# A minibinder against a WYL domain-containing protein

A tyrosine one residue short of the C terminus marked the binding site on this target, a WYL domain-containing protein from Oscillospiraceae. Elsewhere the site offered a leucine-rich helical patch and a stretch of strands, both bordered by arginines.

Target sequence, possibly a single domain of the protein: MRPKTRIRYTTRGDIVRVDQIDGRHYPVLAFCTADGRQITSRVRTSLPLEQVLNPRLTQRFLQRPLPICNVLVRYCPGDPWDFYAAYL

Starting design, a helical minibinder of 90 residues: SDDDESLDDLAKDFLKAIDADDAEKARFQLRLLAANLRMDFALDGSASRRDRRAVYAVVDRMFEVVEDSEDPDAYRRAFEEMVRLLRALQ

Structure prediction before any mutation:
């Protein structure tokens, strides 16, 4: 296994919807890259909220009105679907 | 309670993974810590703007380490920064 270093650009995006698959919830981000590409996608890991947040915080997240704006997004410029986001 | 995982429980799980030399588990546990810490402060109406900013800066570094590094020492250093922050907020 080799150490990896990734160059990421920072932008802001929106959580535009939450997909529900088999009773689990997957936030979907929409953001625009520096070179003008529009990305609308789940985080690459595709972990549901229930696996990441405790049950109380999951429920409170799901009560938030959509879109949840101004979410910090860090993406790879060469592969923008390789991104992570802060779920604020 | 039995359904309500605390930050302390997640921290113990991280330390167990580090003690077991399980870098992938430690990475996973650090990700859970970062997500829950950020969301807890985002949804807690009593937190000041200054405290939220400090928490978010630490959480951003935790996410950076989780997503971009495979080095367990980086995970440990990020965890230690989180612990220092939380002590300072008390």
């Amino acid at each position: 296994m080799r150490p990896k270093t990734r160059i990421r650009y920072t932008t802001r995006g929106d959580i535009v919807r939450v997909d529900q698959i088999d009773g689990r919830h997957y936030p979907v981000l929409a953001f625009c890259t520096a070179d003008g590409r529009q990305i609308t996608s789940r985080v690459r890991t595709s972990l549901p909220l229930e696996q990441v947040l405790n049950p109380r915080l999951t429920q409170r997240f799901l009560q938030r009105p959509l879109p949840i704006c101004n979410v910090l997004v860090r993406y790879c410029p060469g592969d923008p679907w390789d991104f992570y986001a802060a779920y604020l | 309670s039995d359904d309500d995982e605390s930050l302390d429980d997640l921290a113990k799980d991280f330390l167990k993974a580090i003690d077991a030399d399980d870098a992938e588990k430690a990475r996973f546990q650090l990700r859970l810590l970062a997500a829950n810490l950020r969301m807890d402060f985002a949804l807690d109406g009593s937190a000041s703007r200054r405290d939220r900013r400090a928490v978010y800066a630490v959480v951003d570094r935790m996410f950076e380490v989780v997503e971009d590094s495979e080095d367990p020492d980086a995970y440990r250093r990020a965890f230690e920064e989180m612990v220092r922050l939380l002590r300072a907020l008390q």

Binding was never measured; every structure and outcome here came from computational prediction. Each mutant was made from the working design, the best one up to that point, and compared with it. All mutations were in the binder.

## Helix 2 and the far end of helix 3

The first mutant combined M39→Q with D68→E and was a poorer predicted binder than the starting design. Binder M39, on helix 2, had rested against target L53, L57 and F61, while binder D68, on helix 3, had formed a salt bridge with target R8. The mutant could not be placed reliably on the target. A polar amide may have suited that hydrophobic patch badly, but this pair alone could not assign blame.

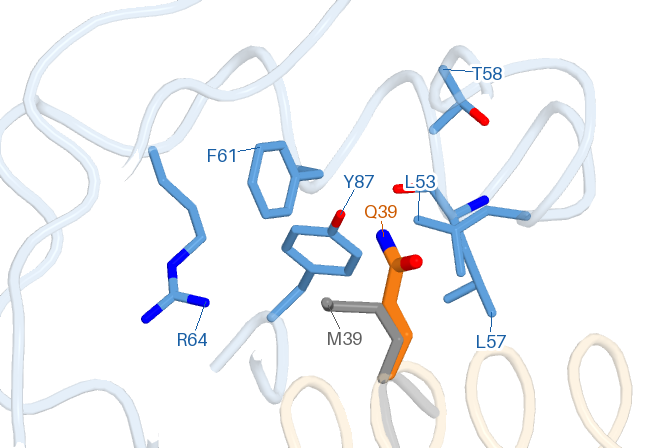
M39→Q laid onto the earlier design's pose, with the old side chain in gray, the new one in orange and target residues, including L53, L57 and F61, in blue. The close-ups each come from a single predicted structure, whose polar contacts are dashed; only those that persist from model to model count as bonds in the text.

L43→N with E64→Y gave a predicted loss. Binder L43 had lain against target R60 and hydrogen-bonded to it through the backbone, whereas binder E64 had only grazed target Y84. No dependable pose emerged, leaving the new contacts unknown and the two effects inseparable.

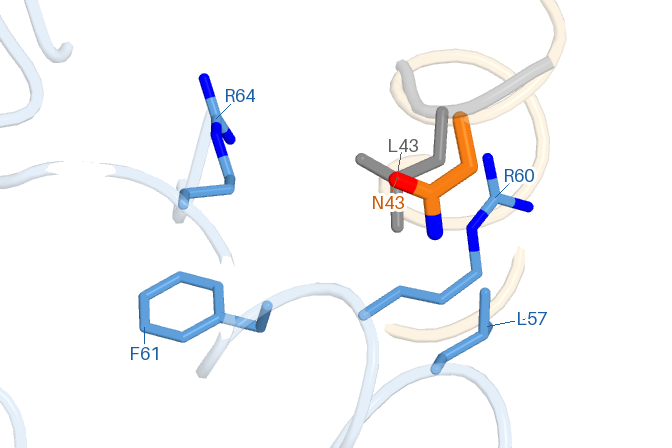
L43→N laid onto the earlier design's pose, beside target L57, R60, F61 and R64.

E70→D left predicted affinity about the same. The shorter acid, in the loop after helix 3, traded contact with target M1 for a faint touch on P3. Binder S6 gained a hydrogen bond to target N54 and binder E64 a salt bridge to target R74, without net benefit. The starting design remained the working design.

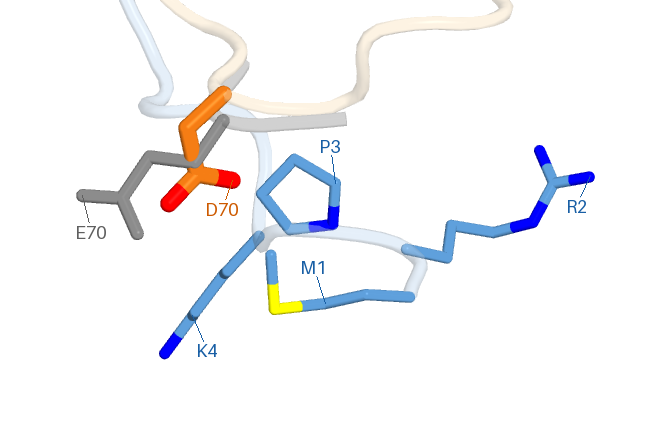
E70→D beside target M1, R2, P3 and K4.

## Helix 3 over the strands

D60→F with D68→E produced a large predicted gain. Binder D60 had hardly reached target L72 and R74; the phenylalanine lay against both, and against A86. Binder E68, one methylene longer than aspartate, kept the salt bridge to target R8, added one to R74 and hydrogen-bonded to Y84. Binder E70 lost its contact with target M1.

Covering nonpolar surface and extending an acid toward the arginines were both plausible benefits, though neither mutation was tested alone. Both were carried forward in the new working design.

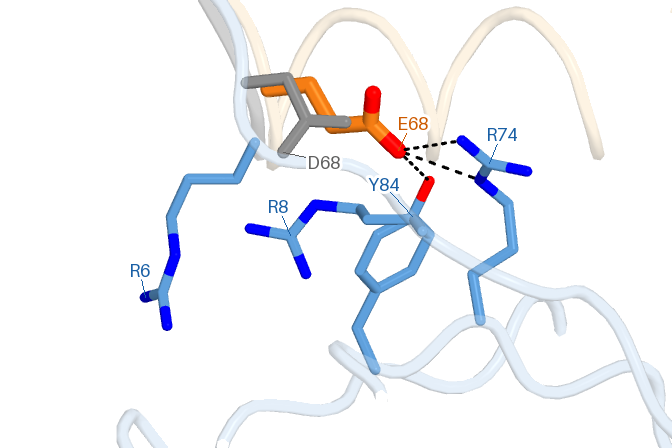
D68→E with target R6, R8, R74 and Y84.

## The helical patch and the target's C terminus

Predicted affinity decreased with D3→N and N36→L. Binder residue 3 merely moved its glancing contact from target P55 to R56. Binder N36, however, had hydrogen-bonded to the backbone of target V52 and N54 while lying against L53 and L57. Leucine, whose side chain cannot form such bonds, kept only L57. The pose shifted, with binder L32 sliding from target V52 to L53 and L57, and binder M39 leaving target L53 and Y87. This suggested that the amide had helped hold helix 2 in register.

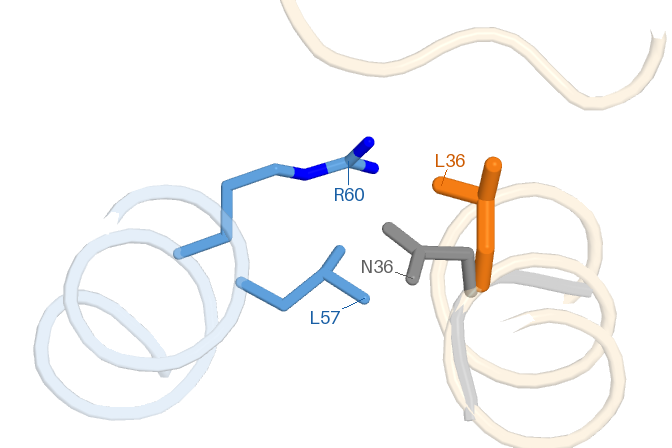
N36→L near target L57 and R60, with the old binder laid onto the new pose.

D2→E with F63→M was predicted to impair binding. Binder residue 2 had no lasting target contact in either form. The ring of binder F63 had spanned target Y84, A86, Y87 and L88, but methionine reached only Y84, and binder A35 lost target L88. The flexible chain probably covered the C-terminal segment less well than a broad ring.

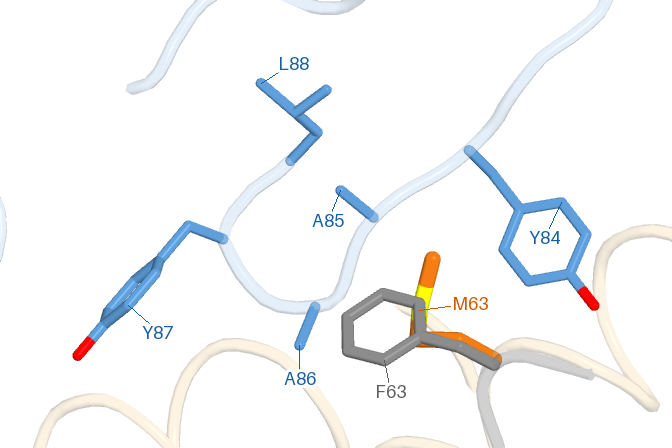
F63→M alongside target Y84, A85, A86, Y87 and L88.

M39→Q on its own caused a large predicted loss. In the working design, binder M39 joined target L53, L57 and F61 of the helical patch to Y87 and L88 at the C terminus. With glutamine, no reliable placement was found. Since the two side chains are similar in length, the likely cost was burying a polar group among hydrophobic ones.

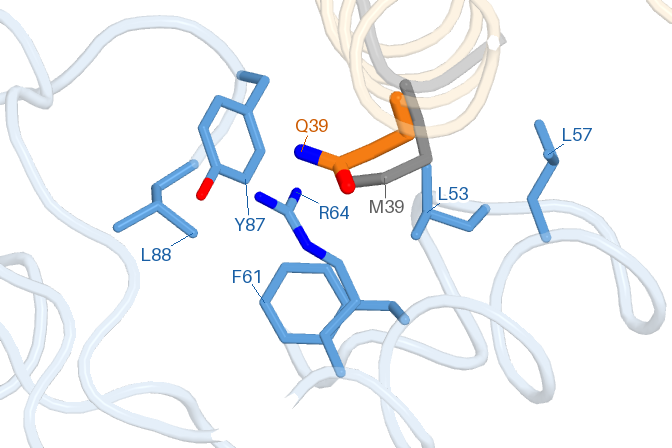
M39→Q among target L53, L57, F61, Y87 and L88.

## The strands and the target's N terminus

The E67→K mutant was a much poorer predicted binder. Binder E67 had leaned on target Y84, and after the charge reversal the binder's position was uncertain. Repulsion from nearby target R8 was one possible cause, although E67 had shown no salt bridge to it.

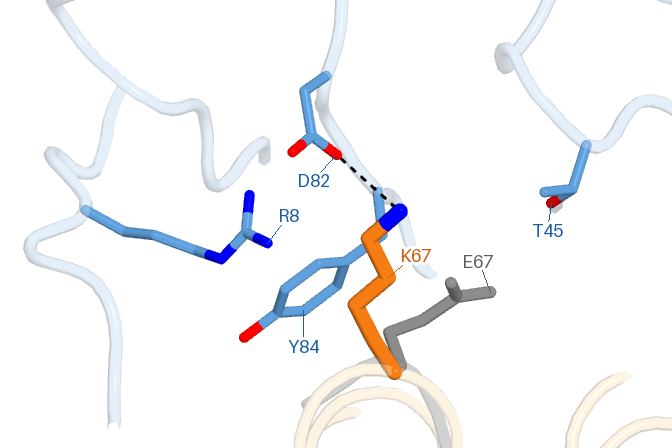
E67→K with target R8, T45, D82 and Y84.

E70→D, now in the design carrying F60 and E68, sharply decreased predicted affinity. The aspartate sat closer against target R2 than the glutamate had. Elsewhere, binder A35 lost target L88 and binder F63 lost target Y84, while binder F60 picked up Y84 and binder E64 formed a salt bridge with target R74. These mixed changes did not explain so large an effect from a previously neutral mutation.

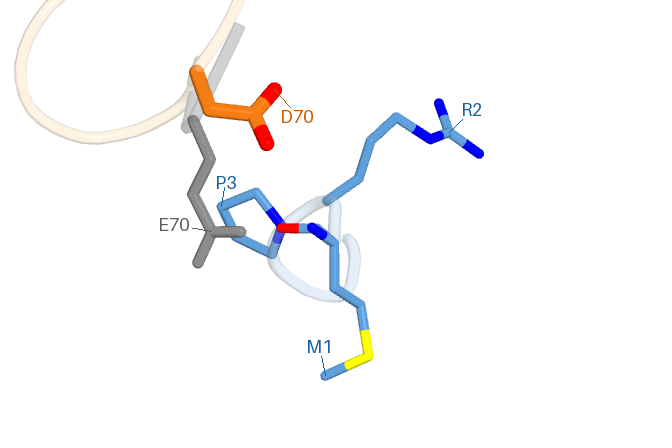
E70→D near target M1, R2 and P3.

F60→L made little difference to predicted binding, and F60 stayed. Leucine retained target L72 and A86 but gave up R74, which formed a salt bridge with binder E64. An aliphatic side chain therefore seemed able to stand in for the ring.

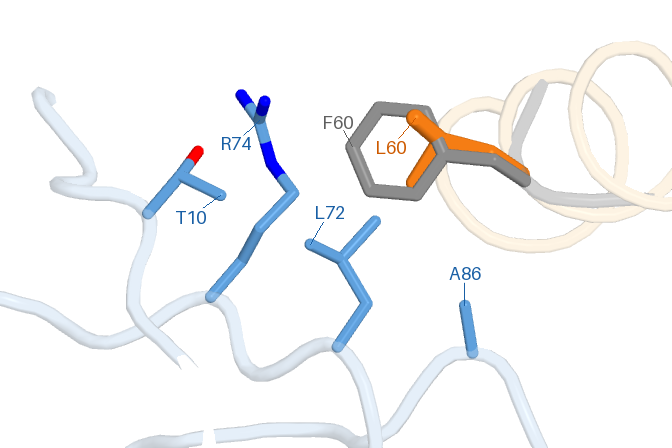
F60→L with target T10, L72, R74 and A86.

## The margins of the interface

R31→L together with D40→A brought a predicted loss. Binder R31 had skimmed target T45, L47 and L88, and leucine was similarly loose against L47 and V52. Binder residue 40 brushed target L57 either way. The cost may have been indirect: binder R38 and M39 both lost target Y87, and binder F63 lost target Y84, although new polar contacts formed near the binder's N terminus.

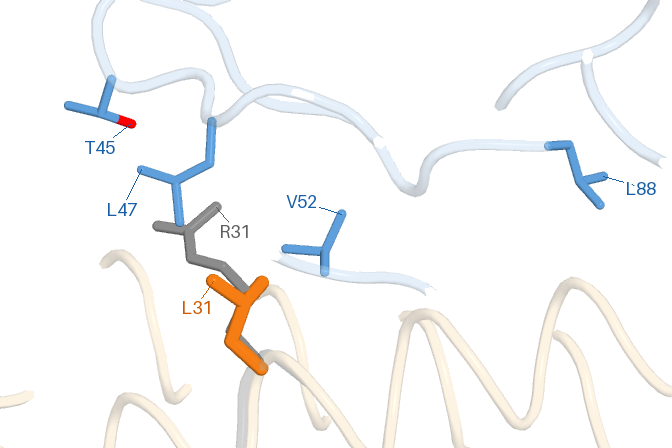
R31→L near target T45, L47, V52 and L88.

D2→R together with E64→I was predicted to improve binding, and this mutant became the working design. Binder R2 came just within reach of target P55, where the aspartate had made no stable contact. Binder I64 settled against target R74, which the glutamate had only grazed. Isoleucine may have suited the aliphatic stem of that arginine, but the pair also made the binder less negative, and neither mutation could be credited alone.

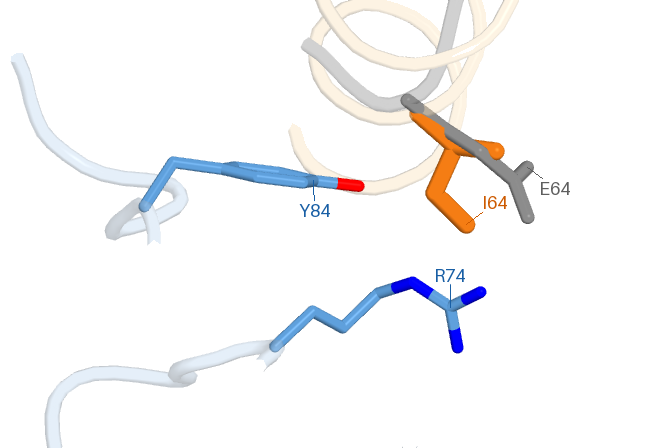
E64→I beside target R74 and Y84.

## Helix 2 beside target Y87 and L88

Combining A35→S with E70→D yielded a poorer predicted binder. Binder A35 had fitted against target L88, whereas serine made only tenuous contacts with V52, L53, Y87 and L88. Binder M39 also lost target L88, and binder residue 70 stayed loosely associated with the target's N terminus. A hydroxyl may have been unwelcome in this nonpolar spot, but the erratic behavior of E70→D left that uncertain.

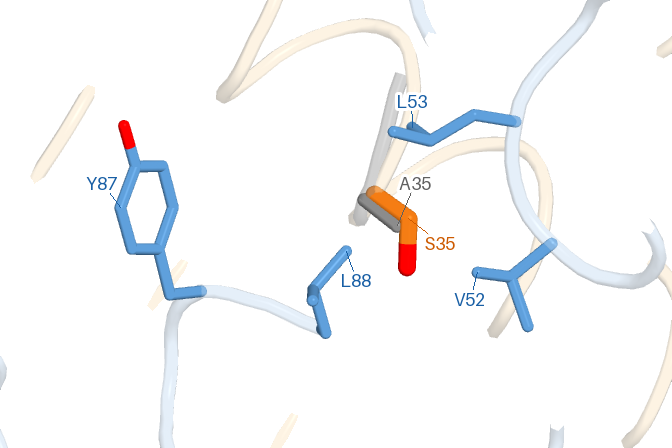
A35→S among target V52, L53, Y87 and L88.

R38→D was predicted to impair binding severely. Binder R38 had rested on target Y87. The aspartate contacted both Y87 and L88 and hydrogen-bonded to their backbone, and binder Y56 gained contacts with target L72 and A86. Meanwhile, binder M39 lost target L88 and binder F63 lost target Y87. Those losses, or an acid close to the target's terminal carboxylate, may have outweighed the additions.

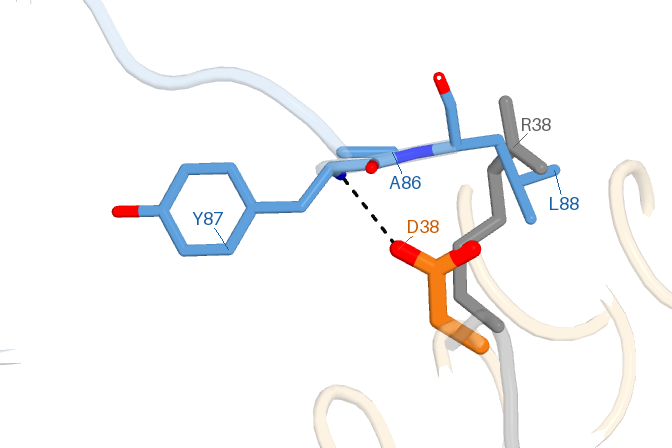
R38→D beside target A86, Y87 and L88.

With A42→E, predicted affinity increased. Binder A42 had scarcely reached target R64 and Y87. Glutamate lay against both, forming a salt bridge with the arginine and a hydrogen bond with the tyrosine. Its length and charge apparently engaged polar groups that a methyl could not, and E42 was carried forward in the working design.

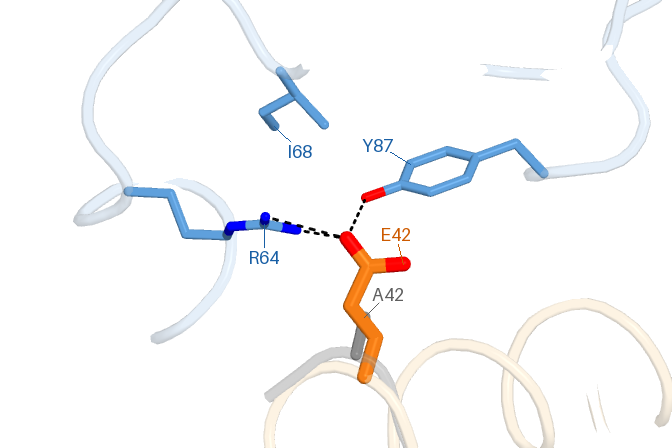
A42→E with target R64, I68 and Y87.

## The binder's loops

D4→Q with E70→D left predicted binding essentially unchanged and was not kept. Binder residue 4 lost its fleeting contacts with target N54 and R56, and binder residue 70 exchanged contact with target K4 for a light touch on R2. Neither loop contact appeared essential in this background.

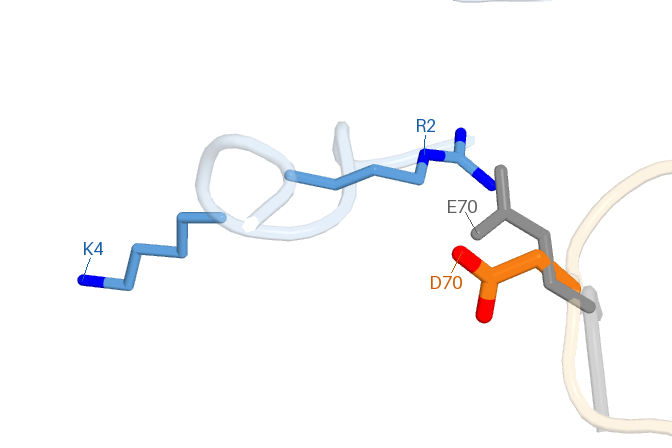
E70→D near target R2 and K4.

## The hydrophobic center and helix 3

M39→Q with F63→N resulted in a predicted loss. This time binder Q39 had a defined position, retaining target L53, L57, F61 and L88 and hydrogen-bonding to the backbone of Y87. Binder N63 kept target A86 but lacked the ring's contacts with Y87 and L88, and binder E42 lost its hold on target Y87. The backbone bond seemed a poor exchange for the packing around that tyrosine, though each mutation's share was unresolved.

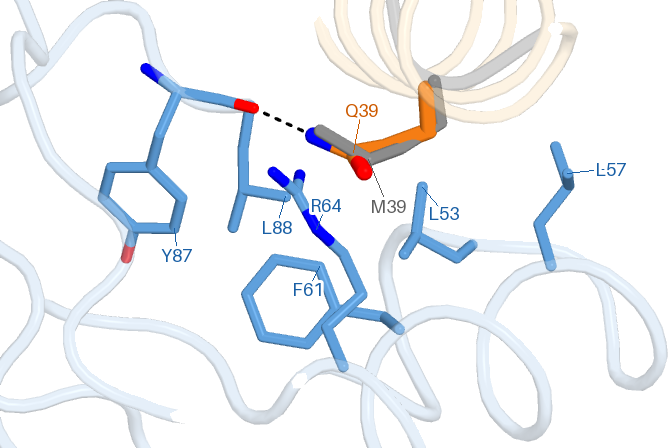
M39→Q with target L53, L57, F61, R64, Y87 and L88.

Predicted affinity held roughly steady with D40→S and I64→L, so the working design stayed as it was. Binder residue 40 remained at the fringe of target L57. Binder L64 lost the isoleucine's contact with target R74 and only brushed Y84, which argued against that particular contact being essential.

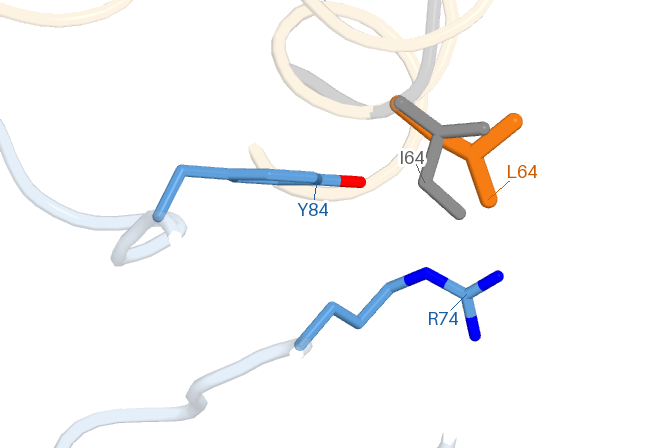
I64→L beside target R74 and Y84.

V59→A had no appreciable effect on predicted binding and was not adopted. Binder V59 had made marginal contact with target A86, and alanine made none that persisted, so there was probably little to lose.

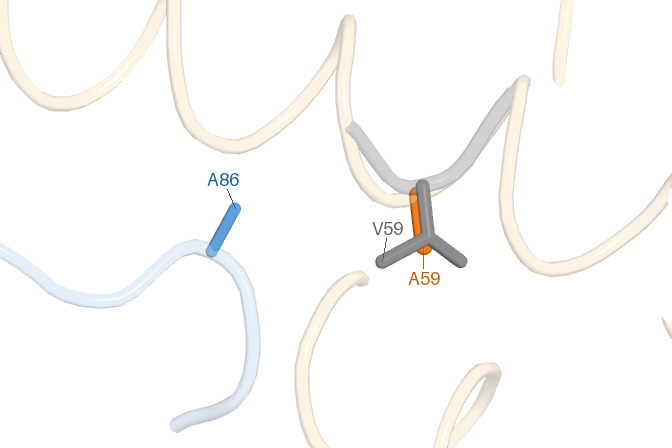
V59→A near target A86.

## The whole interface

The best design overall was the A42→E mutant, which also carried D2→R, D60→F, E64→I and D68→E. It was a far better predicted binder than the starting design, with a confidently modelled interface.

Final sequence: SRDDESLDDLAKDFLKAIDADDAEKARFQLRLLAANLRMDFELDGSASRRDRRAVYAVVFRMFIVVEESEDPDAYRRAFEEMVRLLRALQ

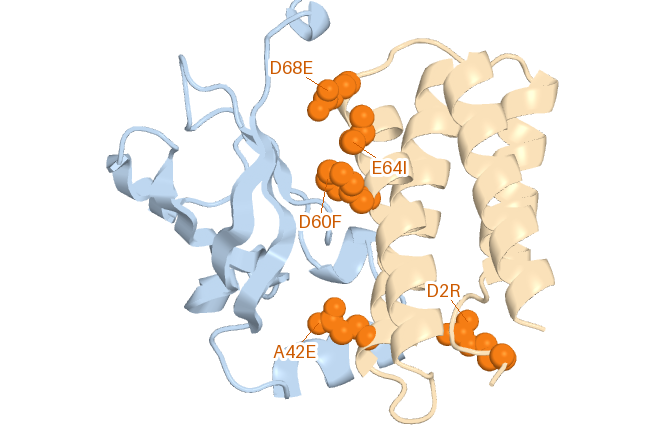
The final complex, with the target in pale blue, the binder in pale orange and the side chains that differ from the start as orange spheres.

On binder helix 2, the predictions favored methionine at 39, bridging the target's helical patch and its C-terminal Y87 and L88. Around it they favored asparagine at 36 for the backbone of target V52 and N54, glutamate at 42 for target R64 and Y87, and arginine over aspartate at 38. Binder L32, A35 and L43 completed this face with nonpolar side chains, though none was tested alone.

On binder helix 3, they favored phenylalanine or leucine at 60 over target L72 and A86, and an aromatic ring at 63 against the target's C-terminal segment. Glutamate was favored at 67, beside target Y84, and at 68, where it reached target R8, R74 and Y84. Isoleucine and leucine appeared similarly acceptable at binder position 64.

The clearest things to avoid, by these predictions, were a polar amide at binder position 39, aspartate at 38 and lysine at 67. Paired mutations also cautioned against losing the amide at 36 or the ring at 63, and against polar replacements at 35 and 43. Aspartate at 70 never brought a predicted gain and, in one background, brought a large predicted loss.